# Designing a minibinder against a bacterial SCP domain protein

The binder covers a surface made of an exposed strand edge, a neighbouring helix and a patch of charged side chains on the bacterial SCP orthologue domain-containing protein of Corynebacterium argentoratense. Every structure and binding outcome here is a computed prediction, and none comes from an experiment.

Target sequence: MSAHNTPSINQQVASWARGAAETPSRSLLASAVRETVAYAASLRPGKSVELRVPPFAAAQLIDGPAHKRGTPPNVVEISPKDWILCVLGEQTINDAASASLSGTRAGEVQSVLDHMAG

Starting binder, 83 residues: QEEEEEEERFVIGILPLEINGIKVYLYAYFNKKGEIKFRLVPDYNERIKSEEELERFYRENREEIEEALEELKEFLEENGLYQ

Structure prediction before any mutation:
């Protein structure tokens, strides 16, 4: 297997996220979100921040203490469209209209996104 | 593939729900054996602060939560991930 690389984002998904194309199939969108969330988690593994992209994926990432009381202390929740734009490097997590960041370390997801933007 | 990363609760389906003003999520995830499992996850709020409170919430709202779980299973079946 070659070196770990950012998954290619399907052109229809990318165009749709930019507002230039119609909504892709649910299957195509699900694949794009799940693959990119999984990749983001692989770049900085850990349990300090939970990234949620409903309805398709969530993952914990970024080193540090894990939250053990049923509520993660650092959370990013974001729509699939805005998540894809962030992965493409076309907006930051803090500028994404649908993004909800909770906790002092939630913004560290941007450091992962910086490595994903090619 | 790192099997320890499934302790990181990689989630392939999320169904948000709100019962009596309390927001929770149903997560679907793969365990280390590649089996799909489900769990109830509270939102970041002060009303559910322990595993015991979450279990009580589940018990008190079992019908609504189990109905929502069936919706999540149907979502995954449409994606070819559950049967």

The binder's first strand pairs with the target, with backbone hydrogen bonds from V11 to target A58 and from I14 to target P55. On its second strand, Y25 and Y27 meet the target's charged E50, R52 and E77, while its helix rests F75 against target R26, P55 and F56. Each step makes substitutions in the parent, the best binder so far, and they carry forward only if the variant becomes the new parent.

Step 1. R9K, F10I and I14F together rank far lower than the starting design. In the parent, F10 lies against target R34, V37, A38 and A59, I14 fits against target P54, P55, A57 and A58, and R9 has no lasting contact. The variant cannot be placed reliably. Reshaping two packed side chains probably spoils the fit, even though both stay hydrophobic.

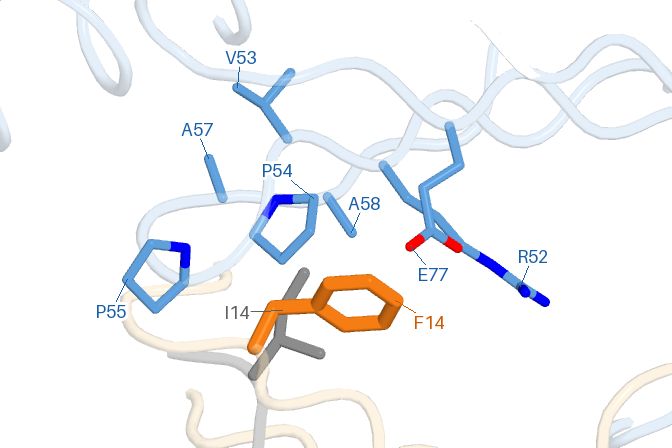
Binder I14F near target P54, P55, A57 and A58, with the old side chain gray, the new one orange and target residues blue. Only one of the repeated predictions is pictured each time, with dashes for its possible hydrogen bonds; only those that persist from model to model count as bonds in the text.

Step 2. With V11F, Y27E, F75V and L81W, predicted binding is much weaker, and no dependable complex emerges. Y27 had hydrogen-bonded to target E50 and R52, and a glutamate there may be repelled by E50. Valine also has less reach than F75 toward target P55 and F56. The effects of the four substitutions cannot be separated.

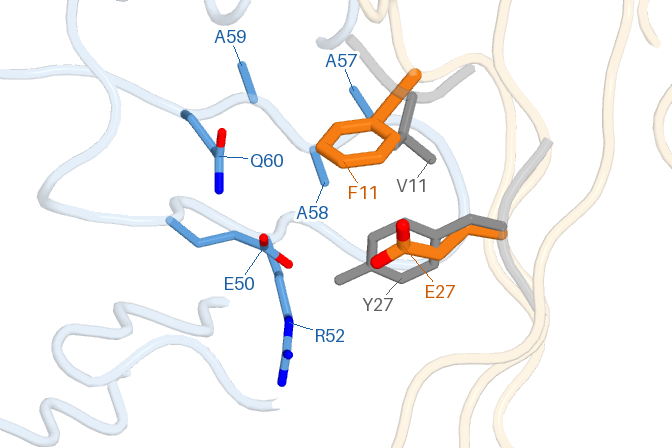
Binder V11F and Y27E, laid onto the parent's pose, beside target E50, R52 and A58.

Step 3. Y27A alone ranks lower. Alanine has neither the hydroxyl that bonded to target E50 and R52 nor the ring that covered target E50 and A58, and the binder's placement becomes uncertain. This suggests that the tyrosine helps anchor the second strand.

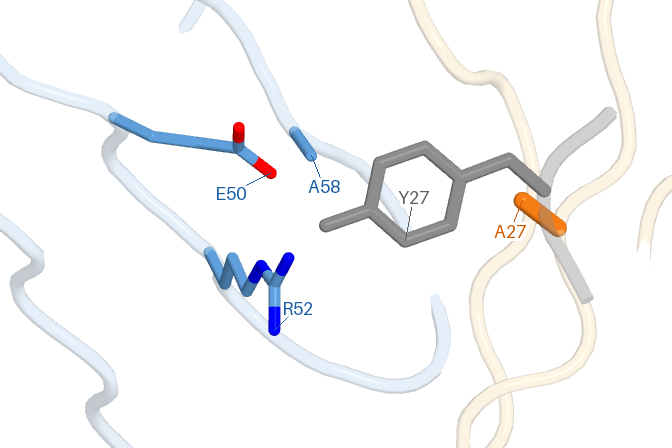
Binder Y27A with target E50, R52 and A58.

Step 4. F10V, K23R, Y27N and S50E make predicted binding far weaker. The parent's K23 and S50 only graze the target, so the likelier causes are the lost rings of F10, against the target helix, and Y27, over target E50. Without a trustworthy pose for the variant, this remains an inference.

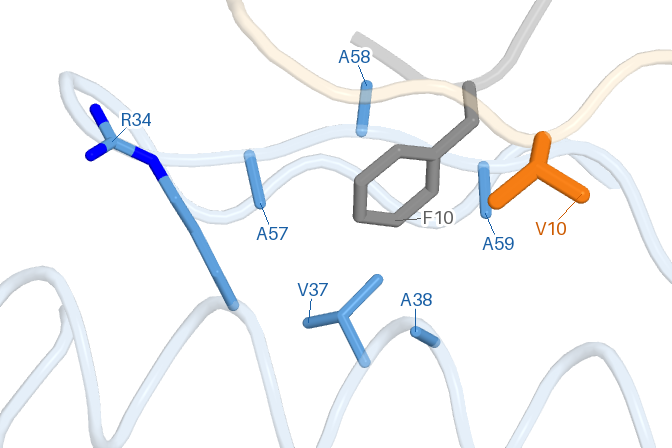
Binder F10V facing target R34, V37, A38 and A59.

Step 5. Y44E ranks higher and becomes the parent. The tyrosine, in a binder loop, simply leaned on target P73. Glutamate keeps that contact, adds one with target V75 and forms a salt bridge with target R52. Placing a negative charge within reach of the arginine plausibly explains the gain.

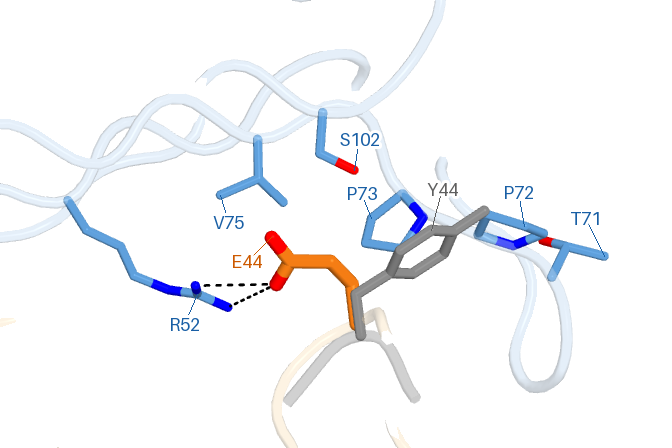
Binder Y44E near target R52, P73 and V75.

Step 6. E8D, F10L and E44D leave the ranking about the same, so the parent stays. D8 loses a salt bridge to target K47, and L10 retains only target V37 and A38 from the phenylalanine's contacts. D44 trades the bridge to target R52 for a hydrogen bond to target H67. That bond, with new packing of binder I12 against target R34, may offset the losses.

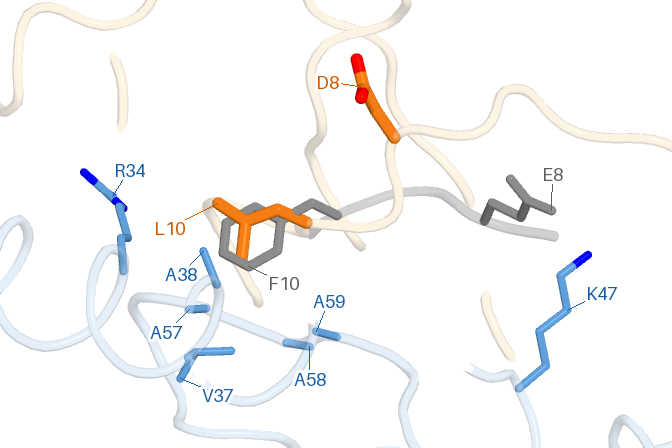
Binder F10L and E8D with target R34, V37, A38 and K47.

Step 7. The combination of F10N, I14G, E78K and L81A ranks far lower. It strips two hydrophobic side chains from the first strand and puts a positive charge where E78 formed a salt bridge with target R26. Any of these could explain why the variant finds no convincing position on the target.

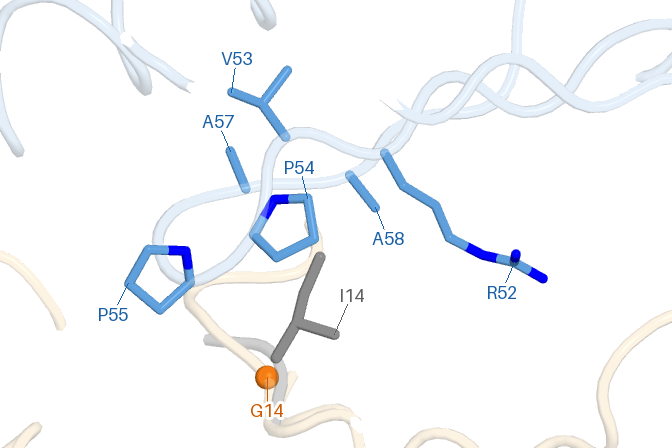
Binder I14G, laid onto the parent's pose, by target R52, P54, P55 and A57.

Step 8. After V41I, predicted binding is much weaker. Neither side chain at this third-strand position touches the target steadily, yet the binder shifts. F10 loses target A57, I14 loses its packing against target P55, and the bridge from E44 to target R52 breaks. The extra methylene group seems to act indirectly, perhaps by crowding its neighbours.

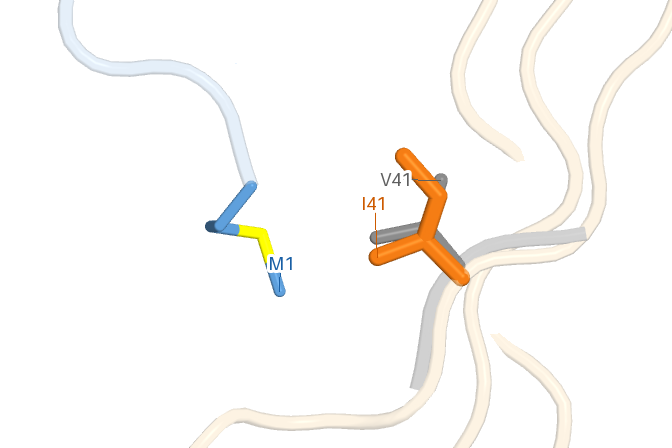
Binder V41I and target M1, with the earlier binder laid onto the variant's pose.

Step 9. F75M strengthens predicted binding and is carried forward. Methionine meets the same target residues as the ring did: R26, P55 and F56. Elsewhere, binder P16 gains contact with target P54, while I14 and E44 lose target A58 and V75, respectively. A flexible hydrophobic chain may settle more comfortably here, though the contacts alone do not explain the gain.

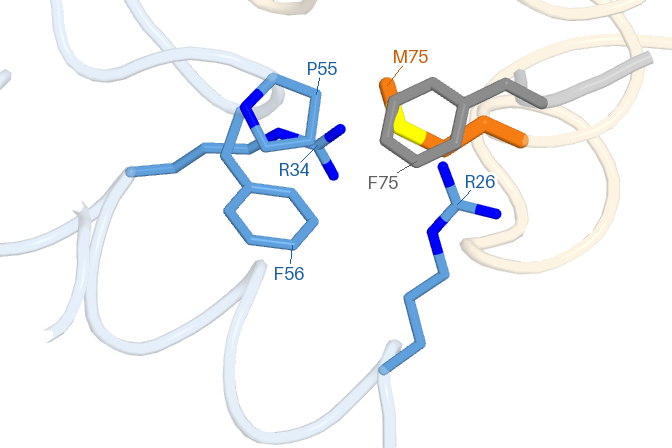
Binder F75M among target R26, P55 and F56.

Step 10. I12R, Y27W, E78D and L81Y rank far lower, with no reliable pose. I12 bonded through its backbone to target R34, so an arginine there could bring like charges together. Tryptophan at binder position 27 is aromatic, but it is bulkier and lacks the hydroxyl that suited target E50 and R52. Neither explanation is tested alone.

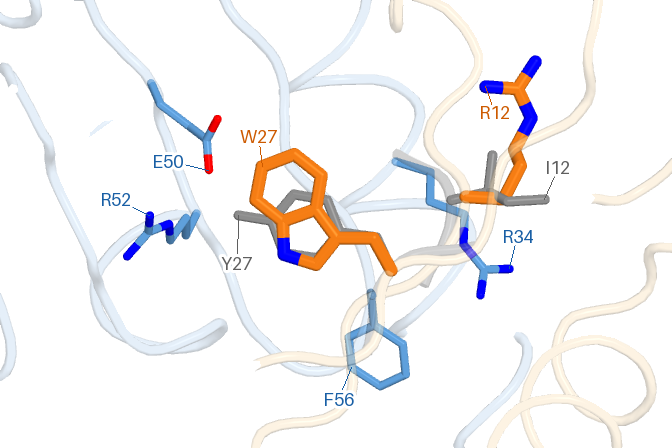
Binder Y27W and I12R, laid onto the parent's pose, near target R34, E50 and R52.

Step 11. Predicted binding is far weaker with V11D, G13W, Y27D and L81W. The modelled complex is too uncertain to read, but the parent's contacts suggest two problems. The aspartates bring negative charge near target E50, and tryptophan adds bulk where G13 just brushed target P55 and F56.

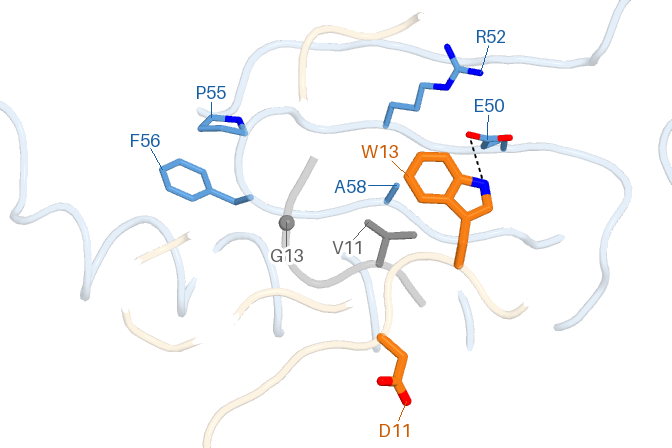
Binder V11D and G13W with target E50, P55, F56 and A58.

Step 12. R9P, V11S and S50T rank higher, and all three enter the parent. S11 keeps valine's backbone bond and packing with target A58, and binder I14 and Y27 now rest on that alanine too. P9 lacks R9's backbone bond to target Q60 in this model, and T50 has no steady contact. The smaller serine may let the strands sit closer, but the credit belongs to the group.

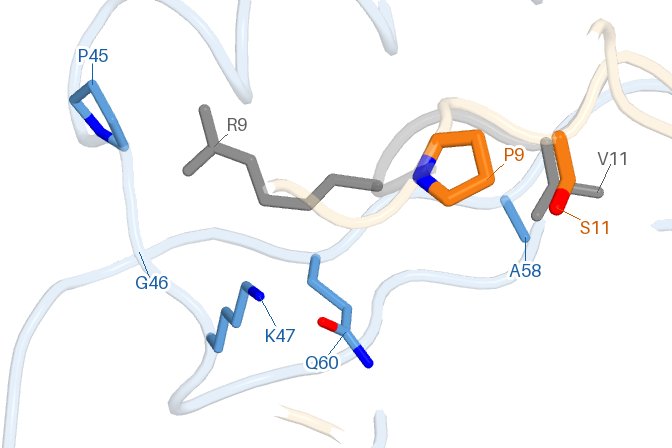
Binder V11S and R9P beside target K47, A58 and Q60.

Step 13. S11W, E44V and N79E weaken predicted binding. W11 preserves the pairing with target A58, and on the binder helix E79 and E78 gain salt bridges to target R34 and R26. However, V44 cannot bridge to target R52, Y27 loses its bond to that arginine and its packing on target A58, and I14 no longer packs against target P55. These losses apparently outweigh the new charge pairs.

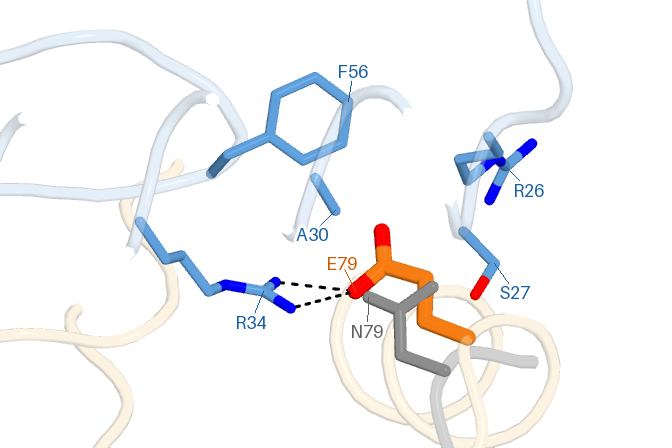
Binder N79E near target R26, A30 and R34.

Step 14. The variant with E5D, E8S, V41A and N79L ranks higher and takes over as parent. L79 exchanges a hydrogen bond to target R34 for packing on target S27 and A30, while D5, S8 and A41 make no lasting contacts. Salt bridges appear from binder K23 to target E77 and from binder E78 to target R26. E44 regains target V75, though Y27 loses its bond to target R52. Given step 8, a smaller residue at position 41 may help, but it is not isolated here.

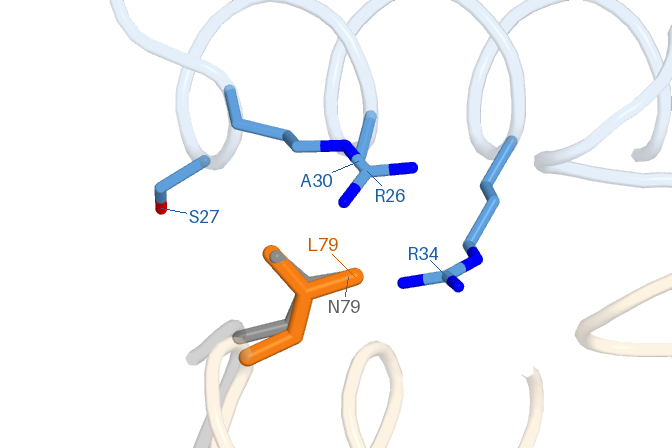
Binder N79L with target S27, A30 and R34.

Step 15. Y29F, E46T and E77R leave predicted binding essentially unchanged and are not kept. Of these binder positions, only E46 had even a glancing contact, with target T71, and none of the new side chains engages the target. Y27 recovers its bond to target R52 without evident benefit.

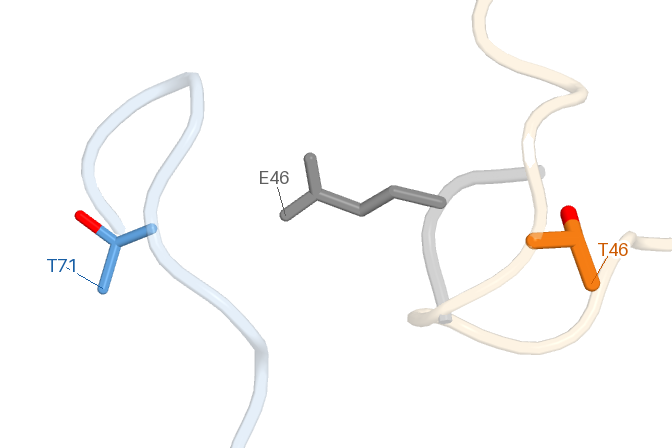
Binder E46T and target T71.

Step 16. S11R ranks lower. Arginine keeps the contacts with target A58 and adds a salt bridge to target E50, but Y27 loses its hydrogen bond to that glutamate, and I14 loses packing on target P55 and A57. The long side chain appears to compete with the tyrosine and unsettle the strand, so a new salt bridge must be weighed against what it displaces.

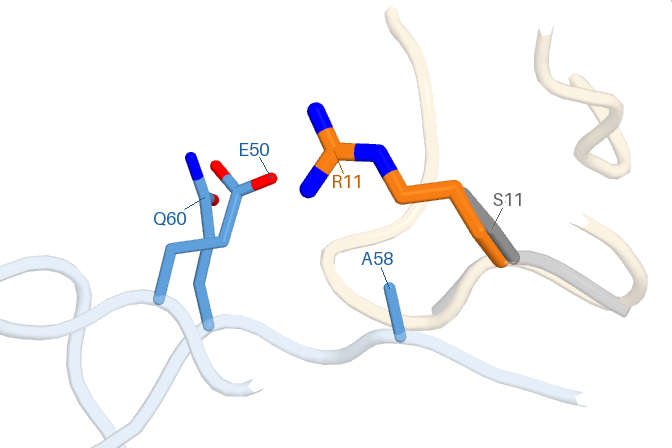
Binder S11R near target E50, A58 and Q60.

Step 17. M75R gives much weaker predicted binding. Methionine lay against target R26, P55 and F56, whereas the arginine variant has no well-defined pose. A positive charge probably fits poorly on a nonpolar patch beside another arginine.

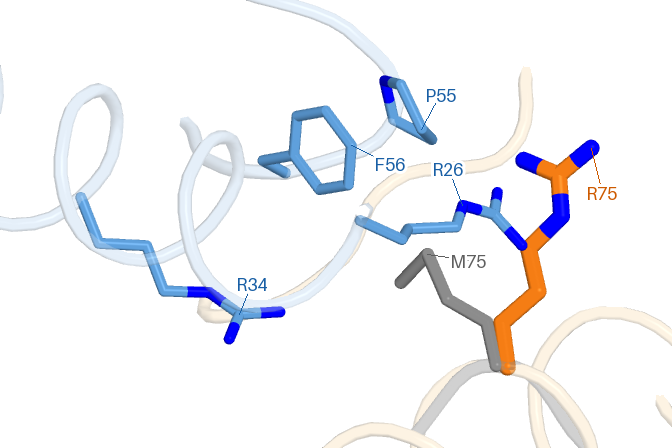
Binder M75R, laid onto the parent's pose, by target R26, P55 and F56.

Step 18. With G13Y, the design ranks far lower. Tyrosine packs against target P55, which glycine scarcely reached, but binder M75 loses that same proline. Binder K23 and Y25 also lose their salt bridge and packing with target E77. Glycine's value here is probably the room it leaves for other residues.

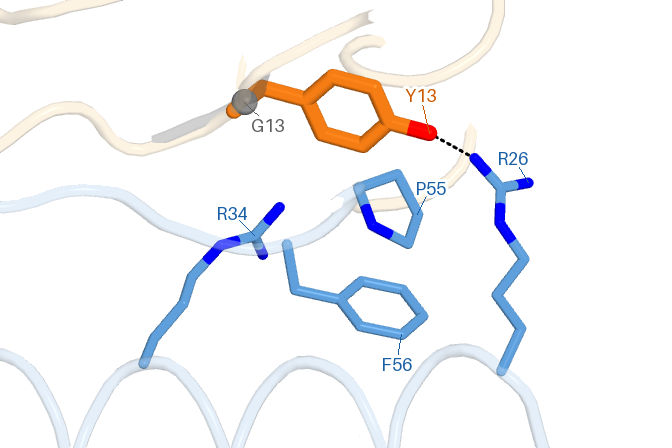
Binder G13Y among target R26, R34, P55 and F56.

Step 19. L79Q ranks about level with the parent, which keeps its leucine. Glutamine replaces packing on target S27 and A30 with a hydrogen bond to target R34, and the bridge from binder K23 to target E77 disappears. Either kind of contact seems acceptable at position 79, which cautions against crediting leucine alone for step 14.

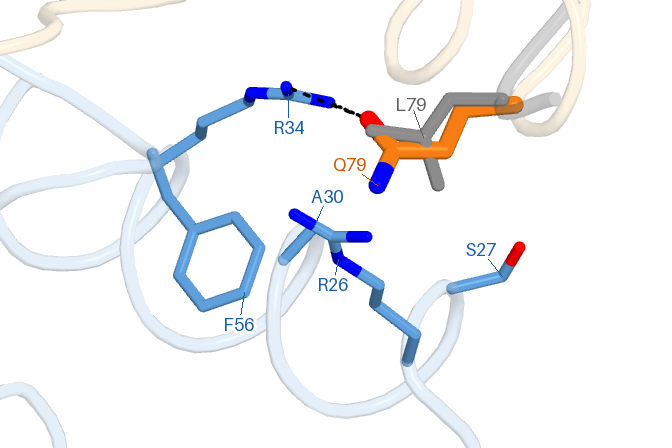
Binder L79Q beside target S27, A30 and R34.

The best design is the one from step 14, which ranks far higher than the start. It carries E5D, E8S, R9P, V11S, V41A, Y44E, S50T, F75M and N79L, and its interface is predicted with confidence.

Final sequence: QEEEDEESPFSIGILPLEINGIKVYLYAYFNKKGEIKFRLAPDENERIKTEEELERFYRENREEIEEALEELKEMLEELGLYQ

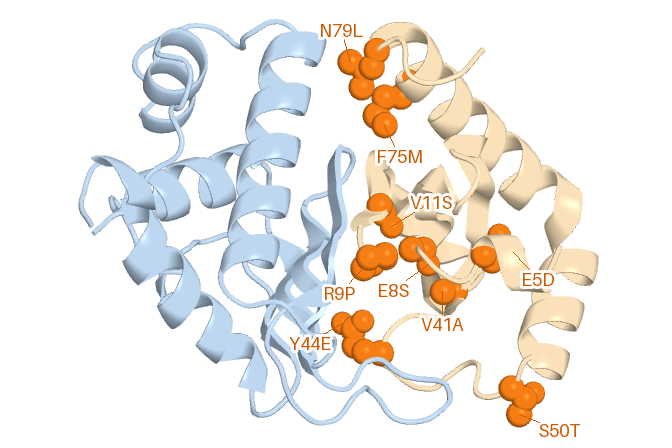
The whole final complex, with the target pale blue, the binder pale orange and side chains that differ from the start as orange spheres.

The predictions favor a binder whose first strand lies close along the target, with backbone bonds from positions 11, 12 and 14 to target A58, R34 and P55. Along this strand, hydrophobic side chains belong at 10 and 14. Phenylalanine at 10 covers the target helix, with leucine tolerated in one combination, and isoleucine at 14 fits beside target P54 and P55. Between them, a small residue at 11 and glycine at 13 appear to leave the necessary room.

Around the strand, the models favor binder tyrosines at 25 and 27 facing target E50, R52 and E77, and an acidic residue at 44, where glutamate reaches target R52. On the binder helix, methionine at 75 suits target P55 and F56, while position 79 accepts leucine or glutamine. Salt bridges from binder K23 and E78 to target E77 and R26 complete the modelled interface, though neither is tested alone.

The substitutions to avoid, by these predictions, are those that remove the binder's Y27, add bulk at 11, 13 or 41, or put a positive charge at 75. A new contact tends to be a poor trade when it disturbs the packing around target P55.